# Editing a nanobody against elongation factor 1-beta

A glutamate projects from a helix of elongation factor 1-beta from a Thermoprotei archaeon, offering a negative charge near an exposed strand edge. Our starting nanobody is modelled on this site.

Target sequence: MSGGRVLVVVKVYPESPEVSIEDLIERIKSVLPQNISLEKSEIEEIGFGIKILRAYIVMPEEYEGGTSDIENKLLSTEGVSQIEIEYVTRLPS

Starting nanobody: QVQLVESGGGLVQPGGSLRLSCAASGINFSFSSAGWYRQAPGKQRELVARSPADGSITYADSVKGRFTISRDNDKSTVYLQMNSLKPEDTAVYYCNIRYPDLSRRRAEHSWGQGTQVTVSS

Predicted structure:
Amino acid sequence: MSGGRVLVVVKVYPESPEVSIEDLIERIKSVLPQNISLEKSEIEEIGFGIKILRAYIVMPEEYEGGTSDIENKLLSTEGVSQIEIEYVTRLPS
Amino acid sequence: QVQLVESGGGLVQPGGSLRLSCAASGINFSFSSAGWYRQAPGKQRELVARSPADGSITYADSVKGRFTISRDNDKSTVYLQMNSLKPEDTAVYYCNIRYPDLSRRRAEHSWGQGTQVTVSS
Repeated sequence: MSGGRVLVVVKVYPESPEVSIEDLIERIKSVLPQNISLEKSEIEEIGFGIKILRAYIVMPEEYEGGTSDIENKLLSTEGVSQIEIEYVTRLPS
Repeated sequence: QVQLVESGGGLVQPGGSLRLSCAASGINFSFSSAGWYRQAPGKQRELVARSPADGSITYADSVKGRFTISRDNDKSTVYLQMNSLKPEDTAVYYCNIRYPDLSRRRAEHSWGQGTQVTVSS
């Protein structure tokens, strides 16, 4: 039986339209620790030519610092202006 | 609240050295990108050196090989070691910290008050 895992779905807003979403994806992968993975990435156009990243991040349920640590890591990423937690849910064990 | 305390500026002869310090409080410094900018009279503020949270350090071409940025996360402090100083390095030097604000879920910037560096014979 696998240990408990949590899915965090977060919208990531770039600081300007010139910031490449593909670059953001790579930067986010580089700031996430090995036991946390970016499982899925979606690009959403939200009007006025603005693109955002919807990131699907999977982490251990017992991860120290919880979602706040993930939020810090995302906001520390160059090119990220703000984030929005869409939902957090436990995955089946 | 975020506070930045800059120190280490002054008057120095060409070829001399100075070490600038910027101590930050009210933030989690280990998640912060820290940098030094400078502004000479009549010129725009320009990047000198930046130490992002991920460790990919950047220098302006004009200071490469002479200036070294470093950080001490335990002391929440970023440093700029300036060697082989030239008259064109004369400027007000500003610390900038880019940090996560979790209450607003945004990346924010804070600027120091600036410290004068004057290189004159």

Every structure and binding outcome here is computed, not measured. Numbering is sequential along each chain rather than by antibody convention. Edited residues belong to the binder, and the partners they touch belong to the target. Each step is compared with the reference, the best design so far.

## Phe31→Val + Arg98→Gln

Q: In CDR1, Phe31 rests against target Asn72, Lys73 and Ser76. In CDR3, Arg98 hydrogen-bonds to the backbone of Leu75, Thr77 and Val80. With valine and glutamine, is binding tightened or loosened?

A: Greatly loosened, by the look of the prediction. The nanobody docks differently, with Gln98 bonding to target Lys11, Tyr13 and Glu44, and Val31 lacking a steady partner. The original pose probably depends on one or both old side chains.

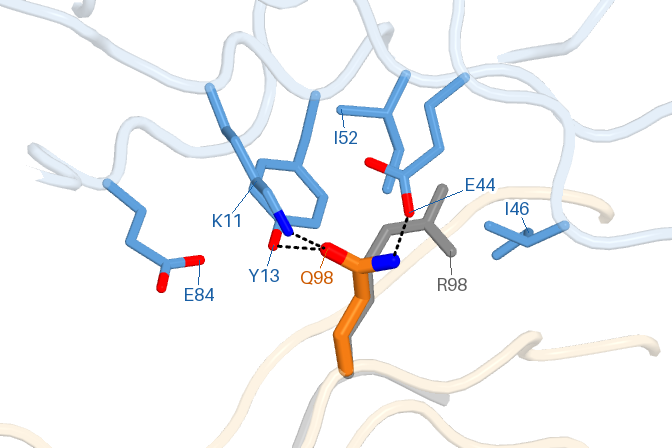
Arg98→Gln, with the old binder laid onto the new pose: old side chain gray, new one orange, and target residues, including Lys11, Tyr13 and Glu44, blue. Dashes in these pictures mark polar contacts in a single prediction; the text follows the consensus of the predictions, so the two can differ.

## Arg105→Lys + His109→Tyr

Q: In CDR3, Arg105 forms a salt bridge with target Glu71, pairs backbones with Ile83 and touches Ile85; His109 has no steady partner. What verdict would you give lysine and tyrosine?

A: Favourable; predicted binding goes up, and this becomes the reference. Lys105 keeps the salt bridge and backbone bond, while Tyr109 hydrogen-bonds to target Glu15. Tyrosine's longer reach may explain the gain, though neither edit is tested alone.

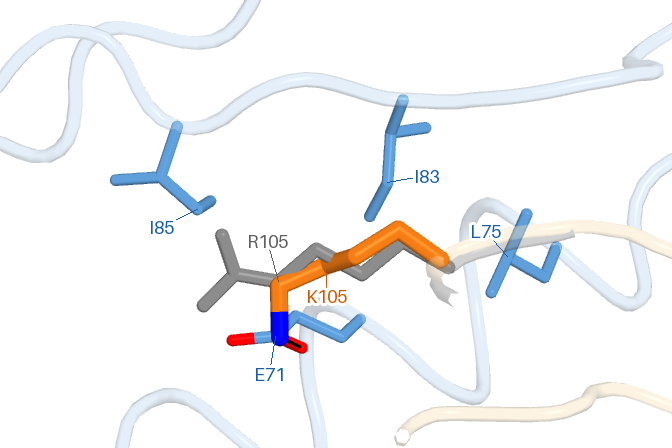
Arg105→Lys beside target Glu71, Ile83 and Ile85.

## Phe31→Ser + Leu102→His

Q: Phe31 covers the target helix, where CDR3's Leu102 meets Ser68, Glu71 and Asn72. What is the expected effect of serine and histidine?

A: They are expected to diminish binding sharply. Ser31 makes a backbone hydrogen bond with target Ser76 and His102 bonds to Asn72, but binder Pro100 loses Ser76. The polar bonds seem a poor exchange for nonpolar packing.

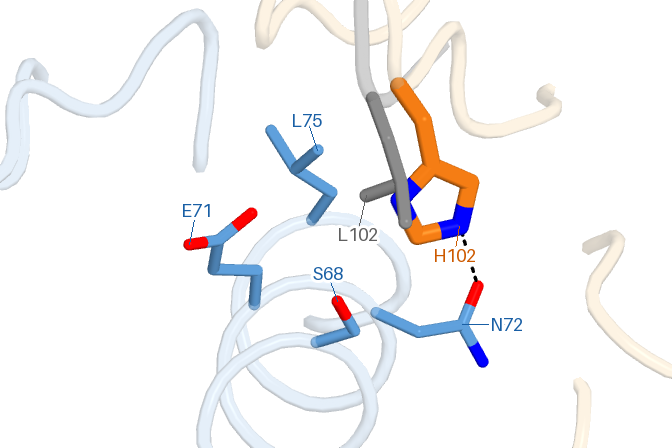
Leu102→His near target Ser68, Glu71 and Asn72.

## Arg98→Asn + Tyr109→Phe

Q: Besides its backbone bonds, Arg98 now has a salt bridge to target Glu15, which Tyr109 also contacts. Would a variant with asparagine and phenylalanine outcompete the reference?

A: No, it is predicted to lose heavily, and no reliable pose emerges. Asparagine is short and neutral, and phenylalanine lacks the hydroxyl, so both links to Glu15 probably disappear.

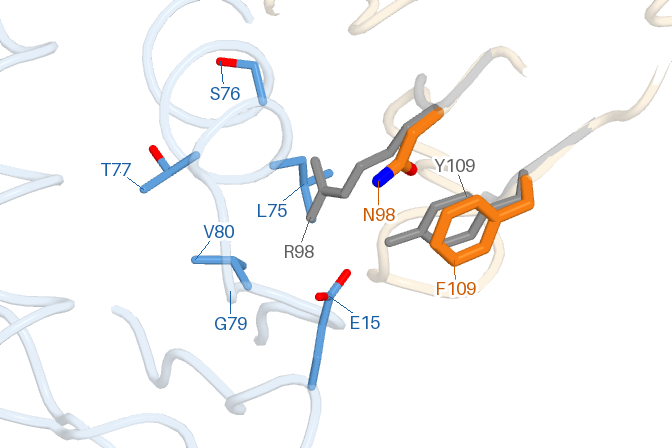
Arg98→Asn + Tyr109→Phe laid onto the earlier pose, near target Glu15, Leu75 and Val80.

## Arg98→Tyr + Pro100→Tyr

Q: Arg98 grips the target backbone, and nearby Pro100 nestles against target Asn72, Leu75 and Ser76. Would two tyrosines make the binder better?

A: Probably not; it looks far worse in the prediction and cannot be placed with confidence. Large rings may suit neither arginine's polar niche nor proline's compact one.

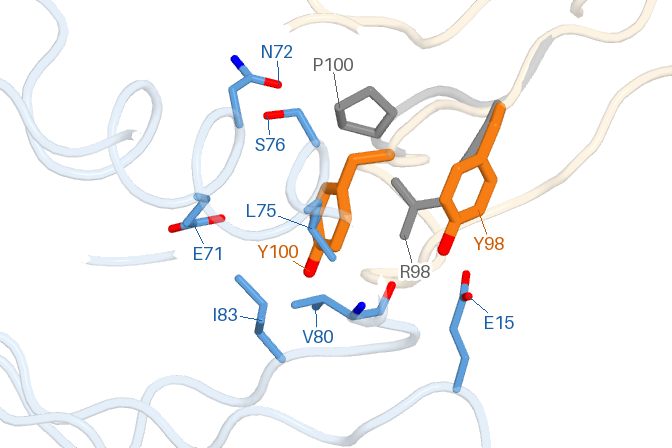
Arg98→Tyr + Pro100→Tyr laid onto the earlier pose, near target Asn72, Leu75 and Ser76.

## Lys105→Gly + Tyr109→Arg

Q: Lys105 holds target Glu71 and Ile83, and Tyr109 bonds to Glu15. Do glycine and arginine tighten or loosen binding?

A: They loosen predicted binding severely, leaving the pose uncertain. Glycine cannot form the salt bridge and may make the loop too flexible, although the arginine could also contribute.

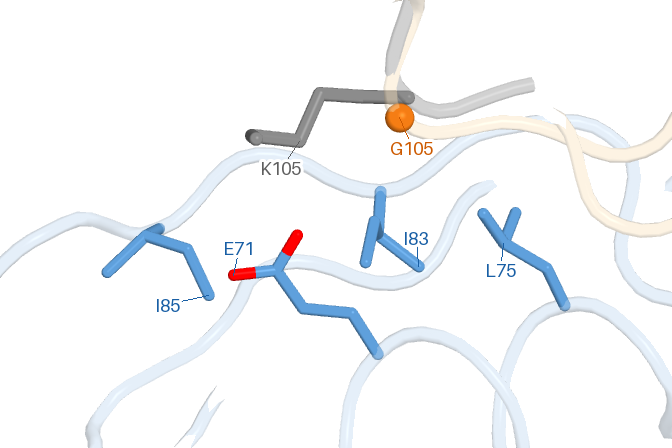
Lys105→Gly laid onto the earlier pose, near target Glu71 and Ile83.

## Phe31→Val + Arg106→Ala

Q: Phe31 lies along the target helix, and CDR3's Arg106 leans on Gln82. What is your verdict on valine and alanine?

A: Unfavourable; computed binding goes down. Ala106 still meets Gln82, but Val31 only grazes Asn72 and Ser76, and binder Leu102 loses Ser68. Valine is probably too small to replace the ring.

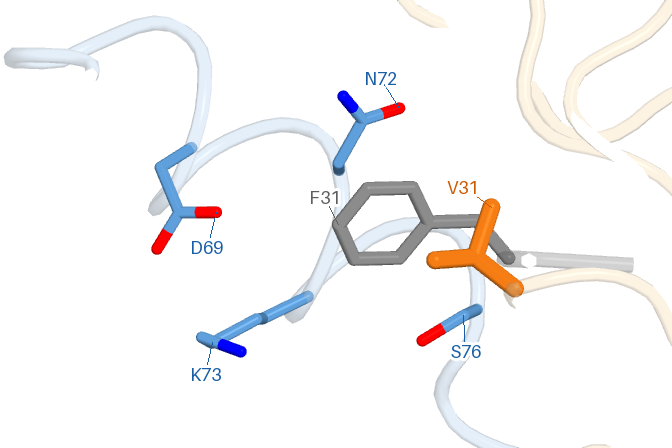
Phe31→Val facing target Asn72, Lys73 and Ser76.

## Arg98→Trp + Arg106→Gln

Q: Arg98 links target Glu15 and the backbone around the helix end; Arg106 touches Gln82. Briefly, what should tryptophan and glutamine do?

A: They are expected to diminish binding greatly, and no dependable pose results. Tryptophan's rigid, neutral ring is unlikely to reproduce arginine's fan of hydrogen bonds.

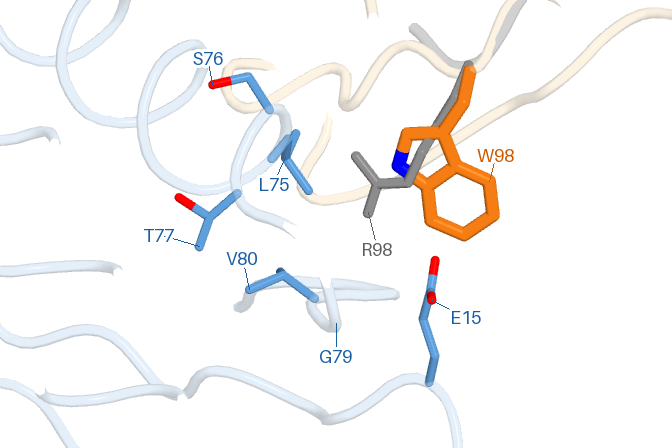
Arg98→Trp laid onto the earlier pose, near target Glu15, Thr77 and Val80.

## Leu102→Glu + Lys105→His

Q: Leu102 lies against target Glu71, and Lys105 pairs with its charge. Would a variant with glutamate and histidine outcompete the reference?

A: No, it is predicted to lose by a wide margin, with its placement unresolved. Glu102 might repel Glu71, while mostly neutral histidine is a poor salt-bridge partner.

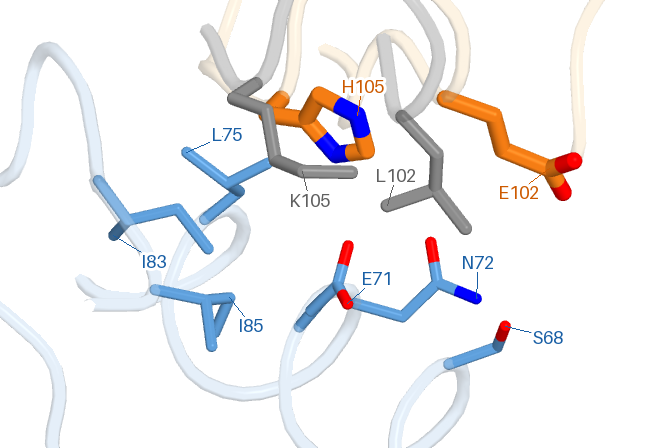
Leu102→Glu + Lys105→His laid onto the earlier pose, near target Glu71, Asn72 and Ile83.

## Pro52→Val

Q: Pro52, in CDR2, makes no lasting target contact. Would valine make the binder better?

A: Probably, yes; predicted binding improves, and this becomes the reference. Val52 and binder Arg98 now press against target Glu78, and binder Ser33 hydrogen-bonds to it. Replacing rigid proline may let the nanobody settle around this loop glutamate.

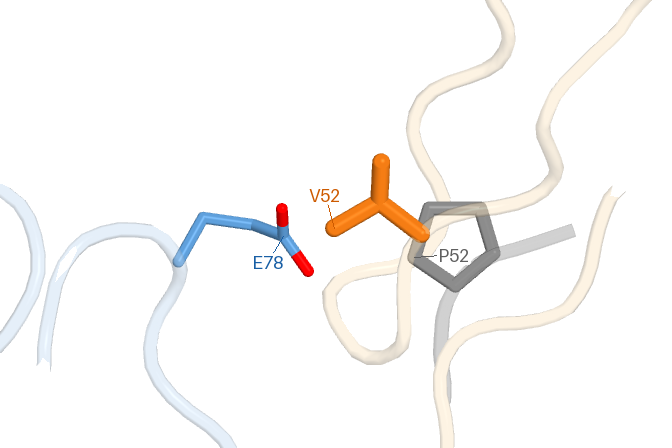
Pro52→Val beside target Glu78.

## Arg106→Ile + Tyr109→Ser

Q: Arg106 now hydrogen-bonds to target Gln82, as Tyr109 does to Glu15. With isoleucine and serine, is binding tightened or loosened?

A: Much loosened, the prediction suggests, with no convincing pose. Isoleucine's side chain cannot hydrogen-bond, and serine is probably too short to reach Glu15.

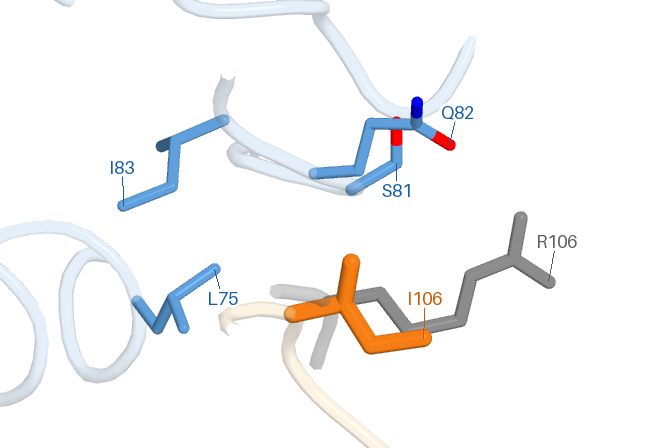
Arg106→Ile laid onto the earlier pose, near target Ser81 and Gln82.

## Val52→Ile + Pro100→Leu

Q: Val52 touches target Glu78, and Pro100 sits against the helix. How would you judge isoleucine and leucine?

A: Very unfavourably; predicted binding falls steeply, and the pose is unreliable. Either larger side chain could crowd the interface, and losing proline may relax CDR3's shape.

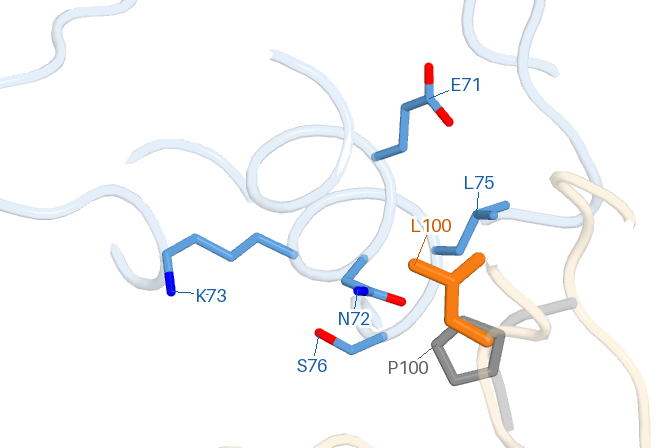
Pro100→Leu laid onto the earlier pose, near target Asn72, Leu75 and Ser76.

## Asn28→Asp + Lys105→Arg

Q: CDR1's Asn28 has no steady partner, while Lys105 engages target Glu71 and Ile83. What effect do you expect from aspartate and arginine?

A: They are expected to enhance binding, and both enter the reference. Arg105 keeps those contacts and regains Ile85, perhaps through its broader tip. Asp28 has no steady partner either, so contacts cannot explain any share it has in the gain.

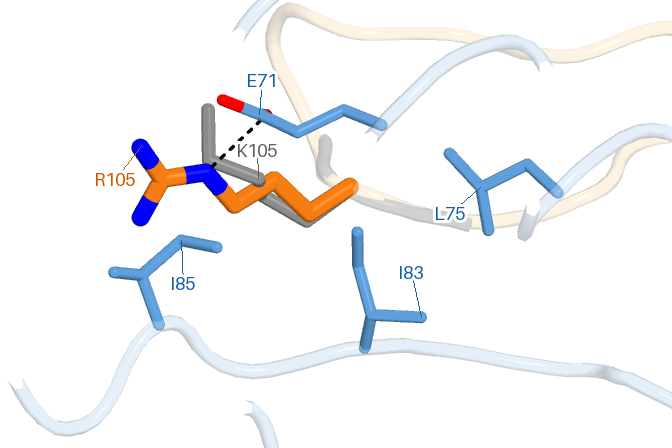
Lys105→Arg beside target Glu71, Ile83 and Ile85.

## Ser33→Phe + Leu102→Val

Q: CDR1's Ser33 bonds to target Glu78; Leu102 spans Ser68, Glu71 and Asn72. Would a variant with phenylalanine and valine outcompete the reference?

A: No, it is predicted to fall far behind. Phe33 touches Glu78 without the hydrogen bond, and Val102 misses Ser68. Binder Val52 and Arg98 also lose their packing against Glu78, and Pro100 loses Asn72. The ring may crowd its neighbours while valine falls short.

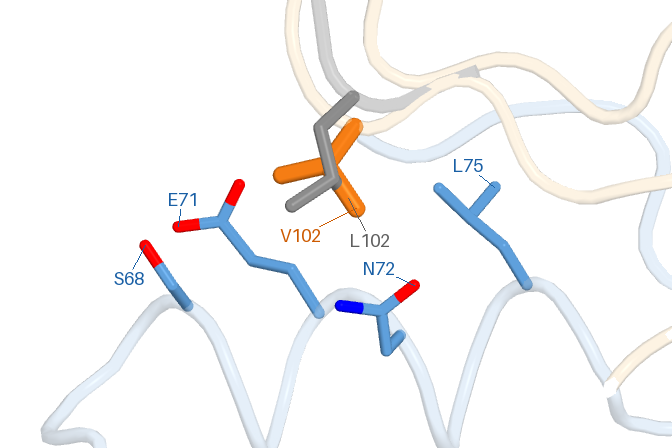
Leu102→Val near target Ser68, Glu71 and Asn72.

## Phe31→His + Leu102→Ile

Q: Together, Phe31 and Leu102 cover the target helix from Ser68 to Ser76. Would histidine and isoleucine improve the binder?

A: Probably not; it looks worse as modelled. His31 retains only Asn72, and Ile102 keeps Glu71 and Asn72 but loses Ser68. A smaller polar ring and a differently branched chain seem to cover the helix less well.

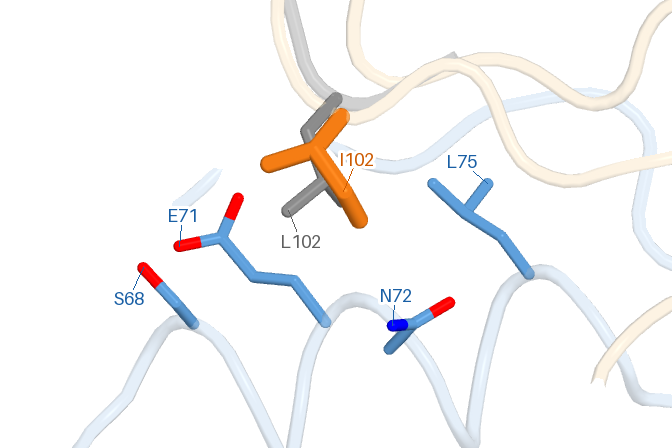
Leu102→Ile near target Ser68, Glu71 and Asn72.

## Phe31→Trp + Arg106→Gln

Q: Phe31 contacts target Asn72, Lys73 and Ser76, while Arg106 now only brushes Leu75, Ser81 and Gln82. With tryptophan and glutamine, is binding tightened or loosened?

A: Loosened, according to the prediction. Trp31 keeps the same partners and Gln106 hydrogen-bonds to Gln82, though binder Pro100 loses Asn72. The bigger ring may nudge CDR3, but the contacts give no clear explanation.

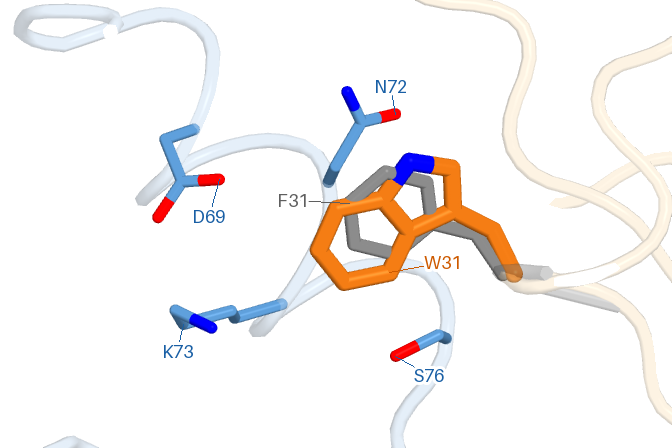
Phe31→Trp facing target Asn72, Lys73 and Ser76.

## Ala107→Leu

Q: CDR3's Ala107 pairs backbone to backbone with target Ser81. What verdict would you give leucine?

A: Strongly unfavourable; computed binding drops, and no trustworthy pose remains. Backbone pairing brings the chains close, probably leaving too little room for leucine.

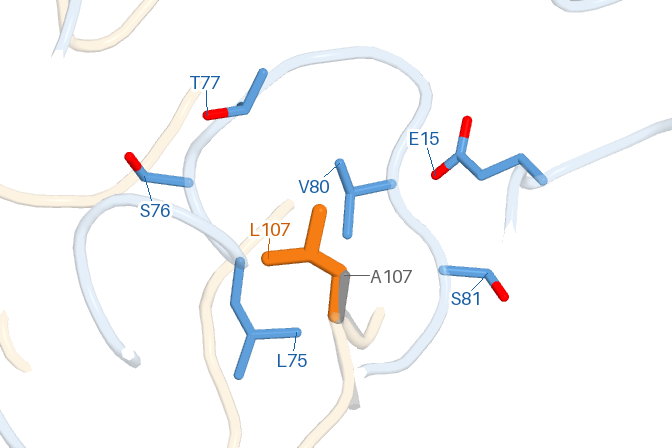
Ala107→Leu laid onto the earlier pose, near target Leu75, Val80 and Ser81.

## Arg98→Leu

Q: Arg98 engages target Glu15, Glu78 and the backbone of Leu75, Thr77 and Val80. What is the expected effect of leucine?

A: It is expected to diminish binding drastically, and the nanobody cannot be reliably placed. This edit isolates Arg98, whose charge and hydrogen-bond donors are probably what leucine fails to replace.

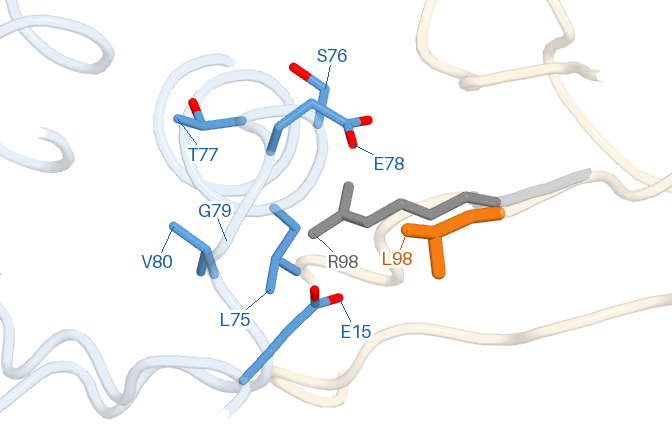
Arg98→Leu laid onto the earlier pose, near target Glu15, Leu75, Thr77 and Val80.

## What this target wants

The best design carries Asn28→Asp + Pro52→Val + His109→Tyr, with position 105 back to arginine. It has a confidently modelled interface and is predicted to bind far better than the start.

Final nanobody: QVQLVESGGGLVQPGGSLRLSCAASGIDFSFSSAGWYRQAPGKQRELVARSVADGSITYADSVKGRFTISRDNDKSTVYLQMNSLKPEDTAVYYCNIRYPDLSRRRAEYSWGQGTQVTVSS

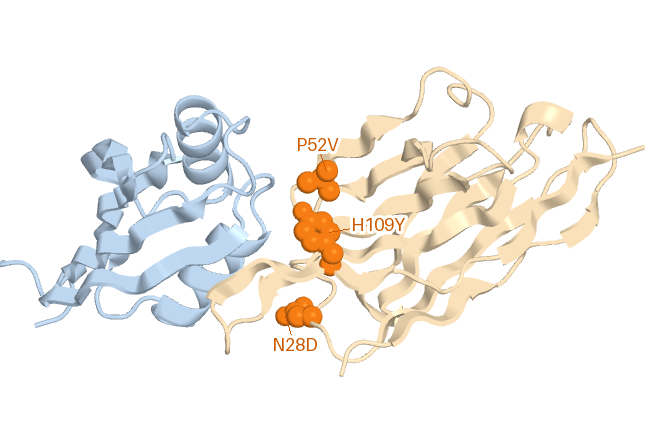
The final complex, with the target pale blue, the binder pale orange and side chains that differ from the start as orange spheres.

The predictions favour a binder that meets the target's glutamates with positive charges and hydrogen-bond donors. Binder Arg98 pairs with Glu15 while holding the target backbone, and Tyr109 adds a bond to the same glutamate. Arginine or lysine at binder position 105 serves Glu71. Binder Ser33, Val52 and a salt bridge from Arg50 surround Glu78.

Along the target helix, they favour the nonpolar shapes of binder Phe31, Pro100 and Leu102. Along the strand, they favour backbone pairing from binder positions 105 and 107, with a small side chain at 107.

The clearest things to avoid are replacing Arg98 and adding bulk at 107. Evidence from paired edits also argues against resizing the helix-facing residues or making them polar, putting a ring at binder position 33, or giving up Arg106, Tyr109 or the positive charge at 105.